# A minibinder against a Rhizoctonia solani mixed lineage kinase domain-containing protein

The starting binder covers two patches on this Rhizoctonia solani protein: a short segment where basic residues flank hydrophobic ones, and a helical face of nonpolar side chains edged with charges. All structures and binding outcomes here are computed predictions, not experimental measurements.

Target sequence: MDLGVPNEILGIVVAAARDIHKRSQDISVHRRQCTQMAQRCAELVNSLREQEDALENAKLREAVDELEGVLLKIRKKVFEWADLGRVKSFMRQEQVADDIDTFNGLLDTHINKFQILTSIELNRQQRKMDLYRQNDQEEMKEMLHKIIRSVDDLATAVGMRDDVPKLMQTIQEELKGEQPDTEKYQALRGGLDTLHVKTGILPPLTDRMIPNIWTRGNVH

Starting binder, 89 residues: SKKREVALKVAKFMRDIDPEDKKDYEEIIKELENPNISPSNIRFLGKEVFNMAIILYAFLKEDGTSSEIIKNRIELAELIKELEKELQQ

Predicted starting complex, target first:
């Protein structure tokens, strides 16, 4: 729907919603969710505009002021995500998804507090978000599987022999015959550990990547 | 340090072959080139470069099979191995 040129109070939230929508199209991960969240923002602004004459001035100002606060937080993050390249976006994709969930929760709280949408309208938005979340999660799972297979290729790409899995198996059999405190045992164990990293016989990539990149805490 | 030197080498190679992500690589390069960088920050950024390199390697595999892409994947794989060795220390 046309957001138009509203009065001064609504102009700020209209501009914020438009900025969020424009930049949401530029993100490299979770784009379906982010674009749908941007659509939710636009629908909230439009609903406030439709209720402008029905709300008392003080209540309208409170609703718009609170929505502005939420939209500015969303805009800041969407701009940050849109500025990331595809590689760094994927590194941060779990945090992006978590932030979208948080923002949708803030939007839900605002909608309920000010009765901006009917239950039917809110349920429709939530069903769309669930669908797009599922589709984006499937896309991320597919990319993760591709990365795992690419790690398996690294040994081949550096010119290692085709028999790396056989070499690992041979080392494992030799370890069965060695006492753990010998130099031979330690050398064999060290070689096996190196090959585990390169071959994909290890746990899923998210468990093998250095945790501070994929987890909360030090990366944000 | 050797860890810092190798992390820079990898980050600079990624910048050169993947201009689409250039800004992100240049930010890490700038931090690693800071003469006052701490050993713990070198290790942290080295891990970040390592994970970016693994992801870029996978994206290059998806980008195609041209001789240039294959050459870049092979060189990146060797750089990943070199950085992994330094991070295990």
């Amino acid at each position: 729907m046309d957001l138009g040129v509203p009065n001064e109070i609504l102009g700020i939230v209209v501009a914020a919603a438009r900025d969020i929508h424009k930049r949401s199209q530029d993100i490299s991960v979770h784009r379906r969710q982010c674009t749908q969240m941007a659509q939710r923002c636009a629908e909230l602004v439009n609903s406030l505009r439709e209720q402008e004459d029905a709300l008392e001035n003080a209540k309208l100002r409170e609703a718009v002021d609170e929505l502005e606060g939420v939209l500015l937080k969303i805009r800041k993050k969407v701009f940050e995500w849109a500025d990331l390249g595809r590689v760094k976006s994927f590194m941060r994709q779990e945090q992006v998804a978590d932030d979208i969930d948080t923002f949708n929760g803030l939007l839900d709280t605002h909608i309920n507090k000010f009765q901006i949408l009917t239950s039917i309208e809110l349920n429709r938005q939530q069903r769309k978000m669930d669908l797009y979340r599922q589709n984006d999660q499937e896309e991320m799972k597919e990319m993760l599987h591709k990365i795992i297979r690419s790690v398996d290729d690294l040994a081949t790409a550096v010119g290692m022999r085709d028999d790396v899995p056989k070499l690992m198996q041979t080392i494992q059999e030799e370890l069965k015959g060695e006492q753990p405190d010998t130099e031979k045992y330690q050398a064999l164990r060290g070689g096996l550990d190196t090959l585990h990293v390169k071959t994909g016989i290890l746990p899923p990539l998210t468990d093998r990547m250095i945790p501070n990149i994929w987890t909360r805490g030090n990366v944000h | 340090s050797k860890k810092r030197e190798v992390a820079l080498k990898v980050a600079k190679f990624m910048r050169d072959i993947d201009p689409e992500d250039k800004k992100d690589y240049e930010e890490i390069i700038k931090e690693l080139e800071n003469p006052n960088i701490s050993p713990s920050n070198i290790r942290f950024l080295g891990k970040e470069v390592f994970n970016m390199a693994i992801i870029l390697y996978a994206f290059l595999k998806e980008d195609g099979t041209s001789s240039e892409i294959i050459k870049n994947r092979i060189e990146l794989a060797e750089l990943i191995k070199e950085l992994e060795k330094e991070l295990q220390q």

Binder helix 3 supplies most of the initial contacts. Its M52, I55, L56 and F59 gather around target V87, while Y57 and A58 meet target S150, L154 and I147. Binder D18, E20, D21 and D63 pair with target R86. Each candidate is built on, and compared with, the incumbent, the best design so far.

## The start of helix 3 and helix 4

The E48Q/Q88K variant's affinity probably stays level with the incumbent's. Binder E48 gives up its salt bridge to target R92 and its packing on M91, while position 88 has no steady partner either way. The pose shifts, and binder E20 and D21 trade some contacts with target R86 for new backbone hydrogen bonds. Neither substitution is kept.

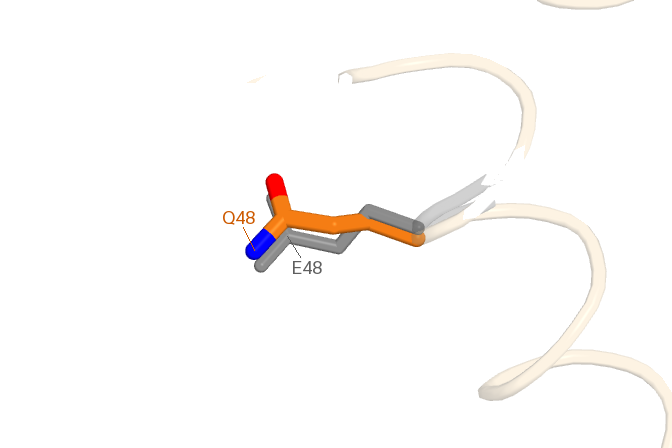
E48Q, with the old binder overlaid on the new pose and no target residue near enough to draw; close-ups show old side chains in gray, new ones in orange and target residues in blue. Only one of the repeated predictions is pictured each time, with dashes for its possible hydrogen bonds; the text counts only contacts that most of the models share.

K47E is expected to improve binding, and it is carried forward. Neither side chain holds a steady target contact. The binder loop around D21 rearranges just as in the previous, level candidate, so the contacts do not explain the gain.

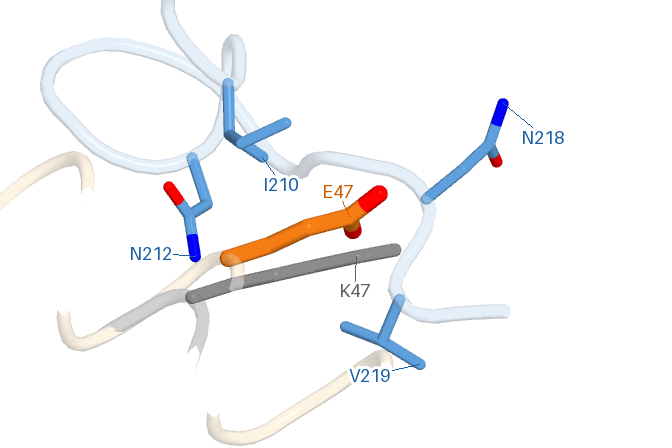
K47E with target I210, N212, N218 and V219.

With A77Y in place, the binder is predicted to hold the target more loosely. The alanine on helix 4 only grazes target L154 and A157, whereas tyrosine lies against L154, L202 and L205, and the pose shifts. The ring may need more room than the site offers, so alanine stays.

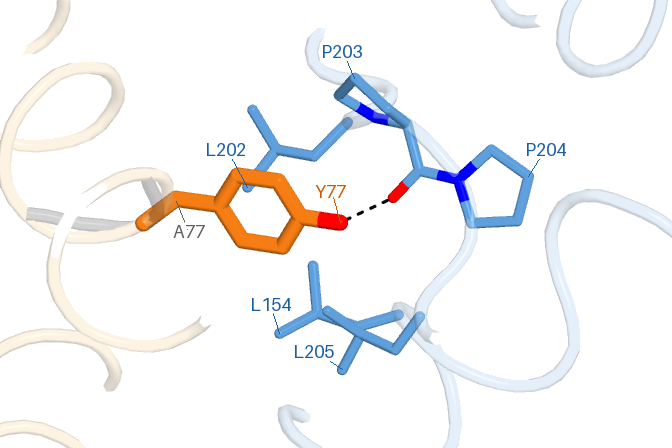
A77Y with target L154 and L202 through L205, the old binder overlaid on the new pose.

## Around target V87 and along helix 3

D21N/F50P/L56Y modifies the binder's loop and helix 3, and predicted affinity falls steeply. No reliable complex emerges. In the incumbent, binder D21 hydrogen-bonds to the backbone of target G85, V87 and K88, L56 rests on V87, and F50 brushes L205. Losing the aspartate's charge or putting proline in a helix could each do harm, but their effects cannot be separated.

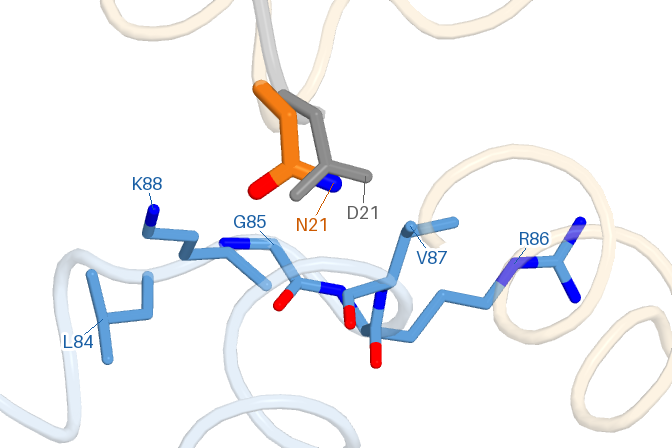
D21N with target L84 through K88, the variant overlaid on the earlier pose.

For I55L/F59E/K61V, binding is expected to decrease sharply, again without a dependable pose. Binder I55 normally packs against target V87, F90, M91 and I213, F59 against R86 and V87, and K61 pairs with D153. A charge beside V87 and a lost salt bridge are both plausible costs.

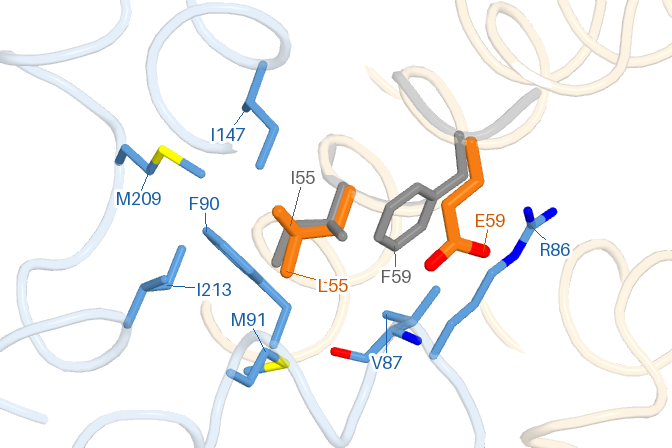
I55L and F59E with target R86, V87, F90, M91, I147, M209 and I213, the variant overlaid on the earlier pose.

After F44M, computed affinity is about the same. Binder position 44 loses touch with target V219, while in a shifted pose binder I55 reaches target I147 and binder I74 reaches K198. These changes may offset each other, and F44 remains.

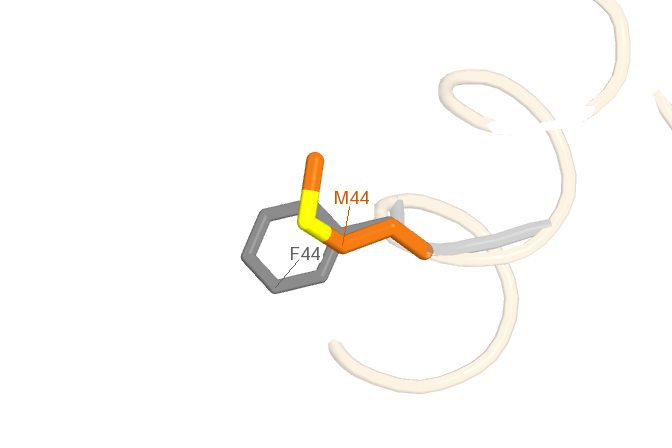
F44M, with the old binder overlaid on the new pose and no target residue near enough to draw.

The A58M variant's affinity probably matches the incumbent's. Methionine keeps alanine's contact with target I147 and extends to K146 as the pose shifts. The extra length appears to bring no advantage and is not retained.

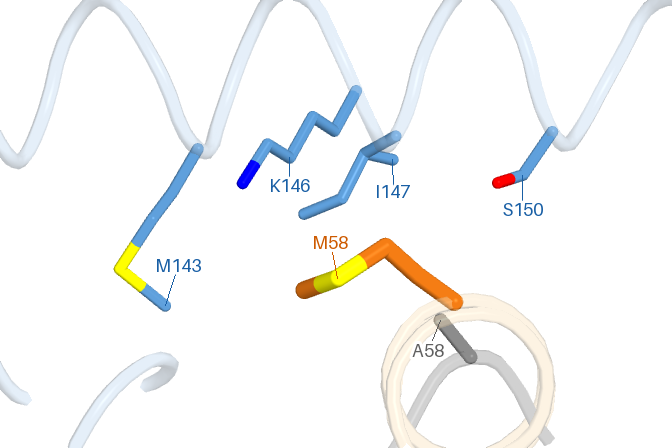
A58M with target M143, K146, I147 and S150.

N51L is expected to strengthen binding, making this candidate the incumbent. Asparagine sits against target I213, but in a shifted pose leucine settles among M168, L188 and G191. This nonpolar patch probably suits leucine better than an amide that needs hydrogen-bond partners. Binder R43 also gains a salt bridge to target E174.

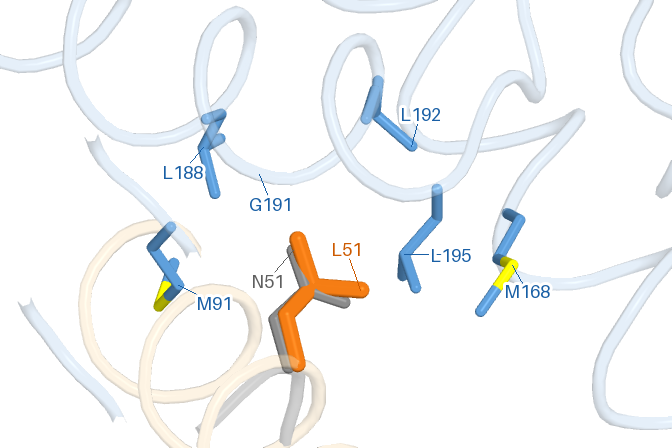
N51L with target M91, M168, L188, G191, L192 and L195, the old binder overlaid on the new pose.

## The faces toward target L167 and V87

Once Q88L is introduced, the binder is predicted to bind much as before. Binder Q88 now lies against target L167, and leucine adds D163 and K166. The wider contact brings no clear benefit, so glutamine stays.

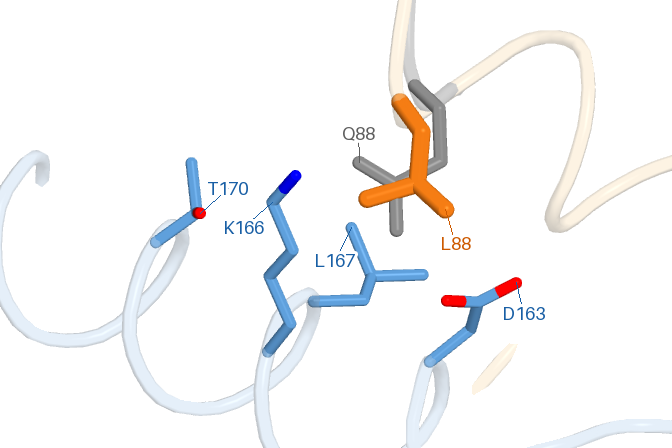
Q88L with target D163, K166, L167 and T170.

D21W/R43D/L56F alters three contact positions, and modelled affinity drops severely. The complex has no trustworthy pose. Tryptophan cannot reproduce the hydrogen bonding of binder D21's carboxylate, aspartate at 43 could repel target E174, and phenylalanine adds bulk beside target V87. No single cause is isolated.

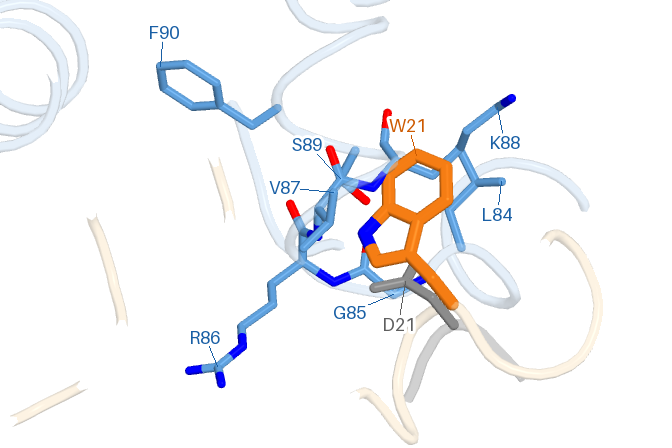
D21W with target L84 through F90, the variant overlaid on the earlier pose.

With F44H/E84Y, binding is expected to stay level. Histidine keeps phenylalanine's contacts with target K184 and L188 but loses E178. Tyrosine replaces an acid close to target D163 with a hydrogen bond to it, still touching M160 and L167. Binder F50 loses target V164, so gains and losses may cancel; the pair is set aside.

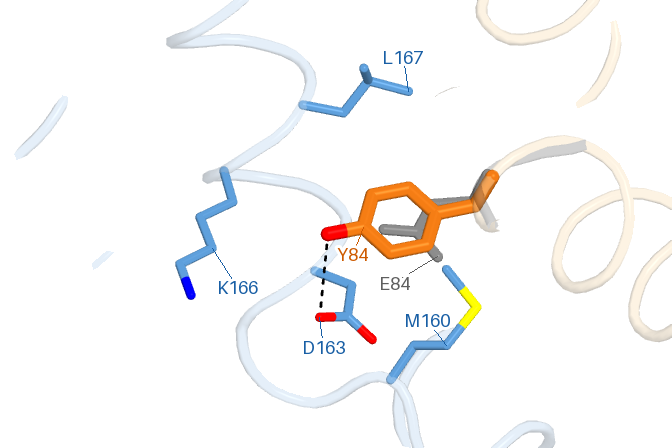
E84Y with target M160, D163, K166 and L167.

After L56M, predicted affinity is essentially unchanged. Both side chains lean on target V87, suggesting that either nonpolar group serves. Leucine is retained.

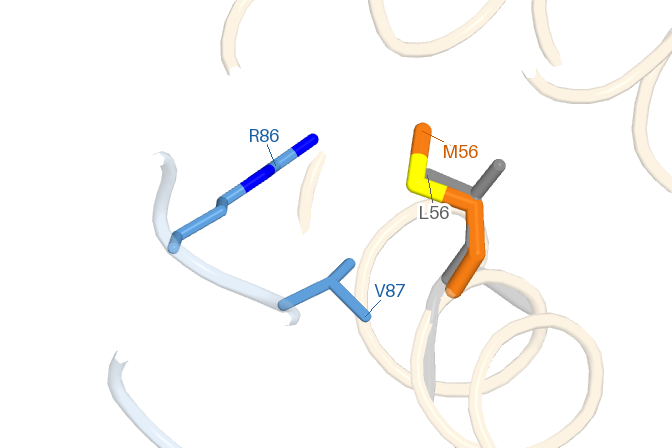
L56M with target R86 and V87.

The I54L/E84V variant's affinity probably rises above the incumbent's, and both substitutions are kept. Binder I54 only skims target V151, L154, V164 and M168, whereas leucine packs against V151 and L195. Valine at 84 keeps target M160 and L167 while removing the like charge beside D163. Better packing and less repulsion may both help, though the tyrosine candidate also removes that charge without a net gain.

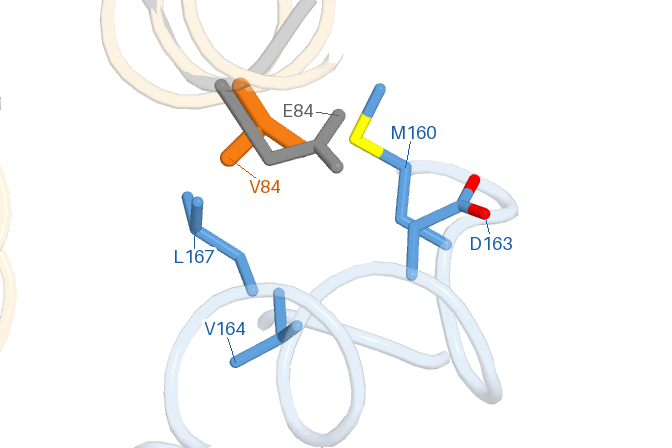
E84V with target M160, D163, V164 and L167.

## The end of helix 3 and the interface rim

T65D is expected to leave binding as is. This binder loop position has no lasting target contact with either residue, and threonine stays.

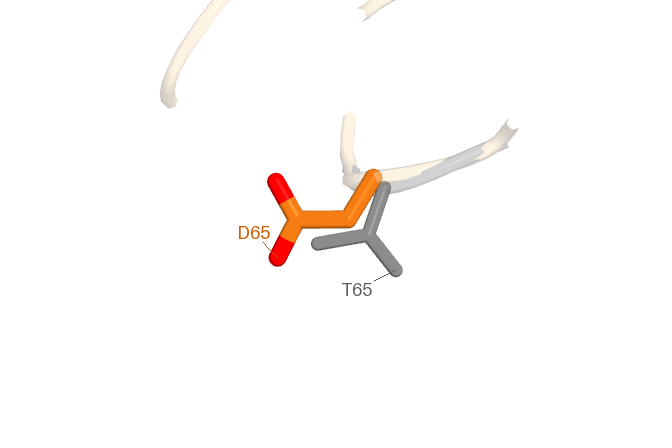
T65D, with no target residue near enough to draw.

Carrying L56F/Y57F/K81S, the binder is predicted to bind about as tightly as before, and the incumbent stands. The phenylalanines keep the contacts with target V87 and L154, respectively. Serine still touches target V158 and M160 but lacks lysine's hydrogen bond to the V158 backbone. Since L56F is tolerated here, D21W and R43D become the likelier causes of the earlier loss.

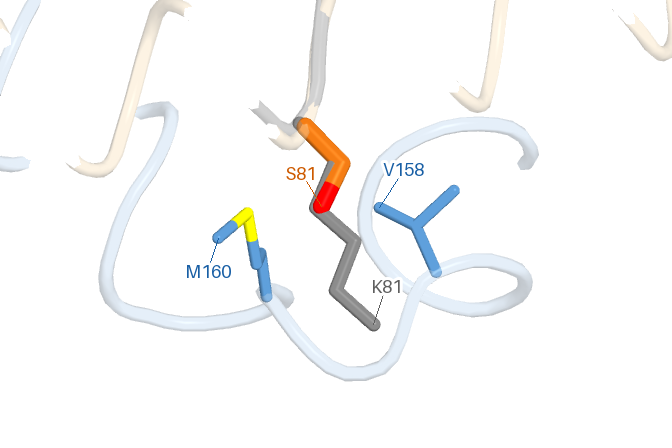
K81S with target V158 and M160.

F59L trims a side chain on helix 3, and computed affinity holds steady. Leucine keeps target R86 and V87 and exchanges M143 for F90, while binder I55 trades target F90 for T194. An aromatic ring seems unnecessary, but this candidate is not adopted.

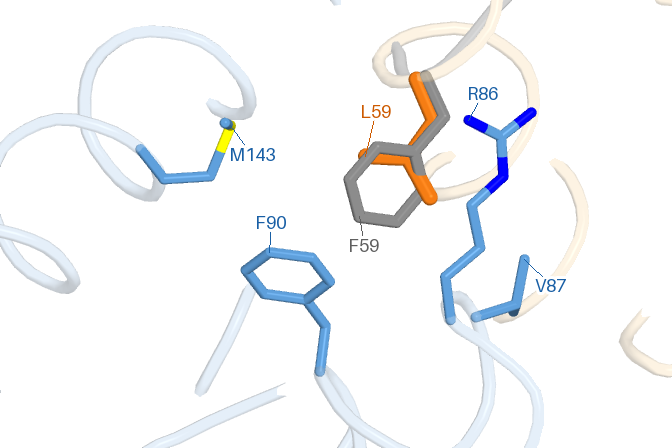
F59L with target R86, V87, F90 and M143.

For D24A/F59L/Q88L, binding is expected to increase, and all three enter the incumbent. Binder A24 touches target K88 as aspartate does, and L59 again reaches F90. Binder L88 swaps a hydrogen bond to target D163 for broader packing across D163, K166 and L167. F59L and Q88L are each neutral alone, the latter on an earlier incumbent, so the gain could come from D24A or from the combination.

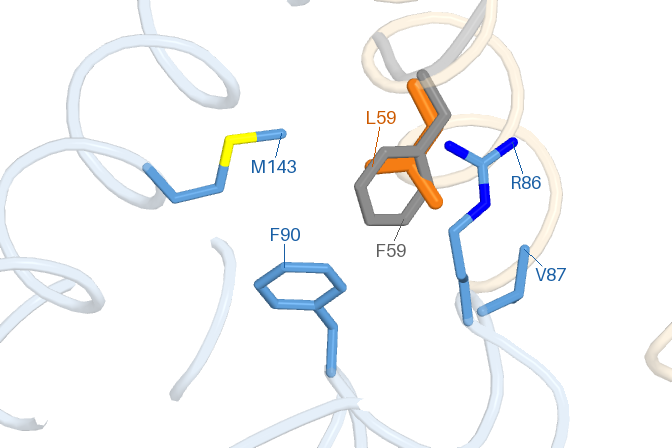
F59L with target R86, V87, F90 and M143.

After R43Q, predicted affinity is about the same. The salt bridge to target E174 dwindles to a glancing contact, suggesting that this pairing is dispensable. Arginine remains.

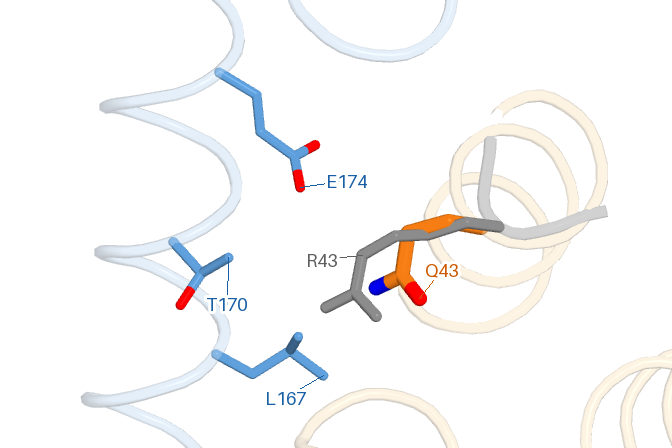
R43Q with target L167, T170 and E174.

## What the target asks of a binder

The best design carries D24A/K47E/N51L/I54L/F59L/E84V/Q88L. Its modelled interface is confident, and it is predicted to bind far better than the start.

Final binder: SKKREVALKVAKFMRDIDPEDKKAYEEIIKELENPNISPSNIRFLGEEVFLMALILYALLKEDGTSSEIIKNRIELAELIKELVKELLQ

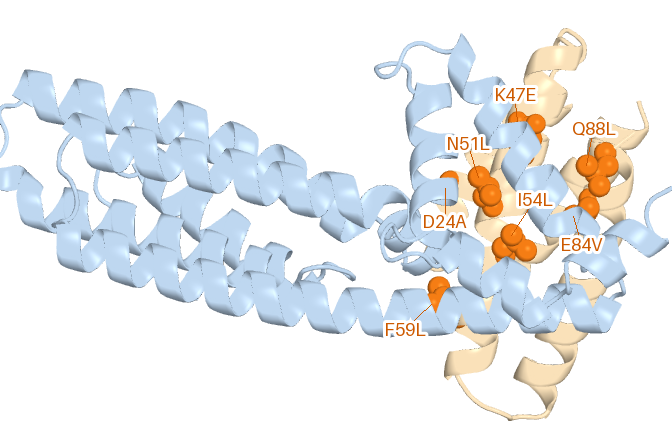
The final complex, with the target pale blue, the binder pale orange and side chains that differ from the start as orange spheres.

The predictions favor a nonpolar face on binder helix 3. Leucine at 51, the clearest single lesson, sits against target I171, L188, G191 and L192, and leucine at 54 meets V151 and L195. Binder positions 52, 55, 56 and 59 surround target V87, with 56 accepting leucine, methionine or phenylalanine and 59 leucine or phenylalanine. On helix 4, aliphatic residues at 84, 87 and 88 cover target L167.

Around that core, the favored design keeps binder D21 on the backbone of target G85, V87 and K88, binder E20 and D63 on R86, binder K61 on D153, and binder E62 on K146. Glutamate is preferred to lysine at 47 for unclear reasons, despite ending up near target E174.

The predictions argue against tyrosine at 77. Less certainly, because these occur only in combinations, they warn against replacing D21, proline at 50, acids at 43 or 59, and losing K61.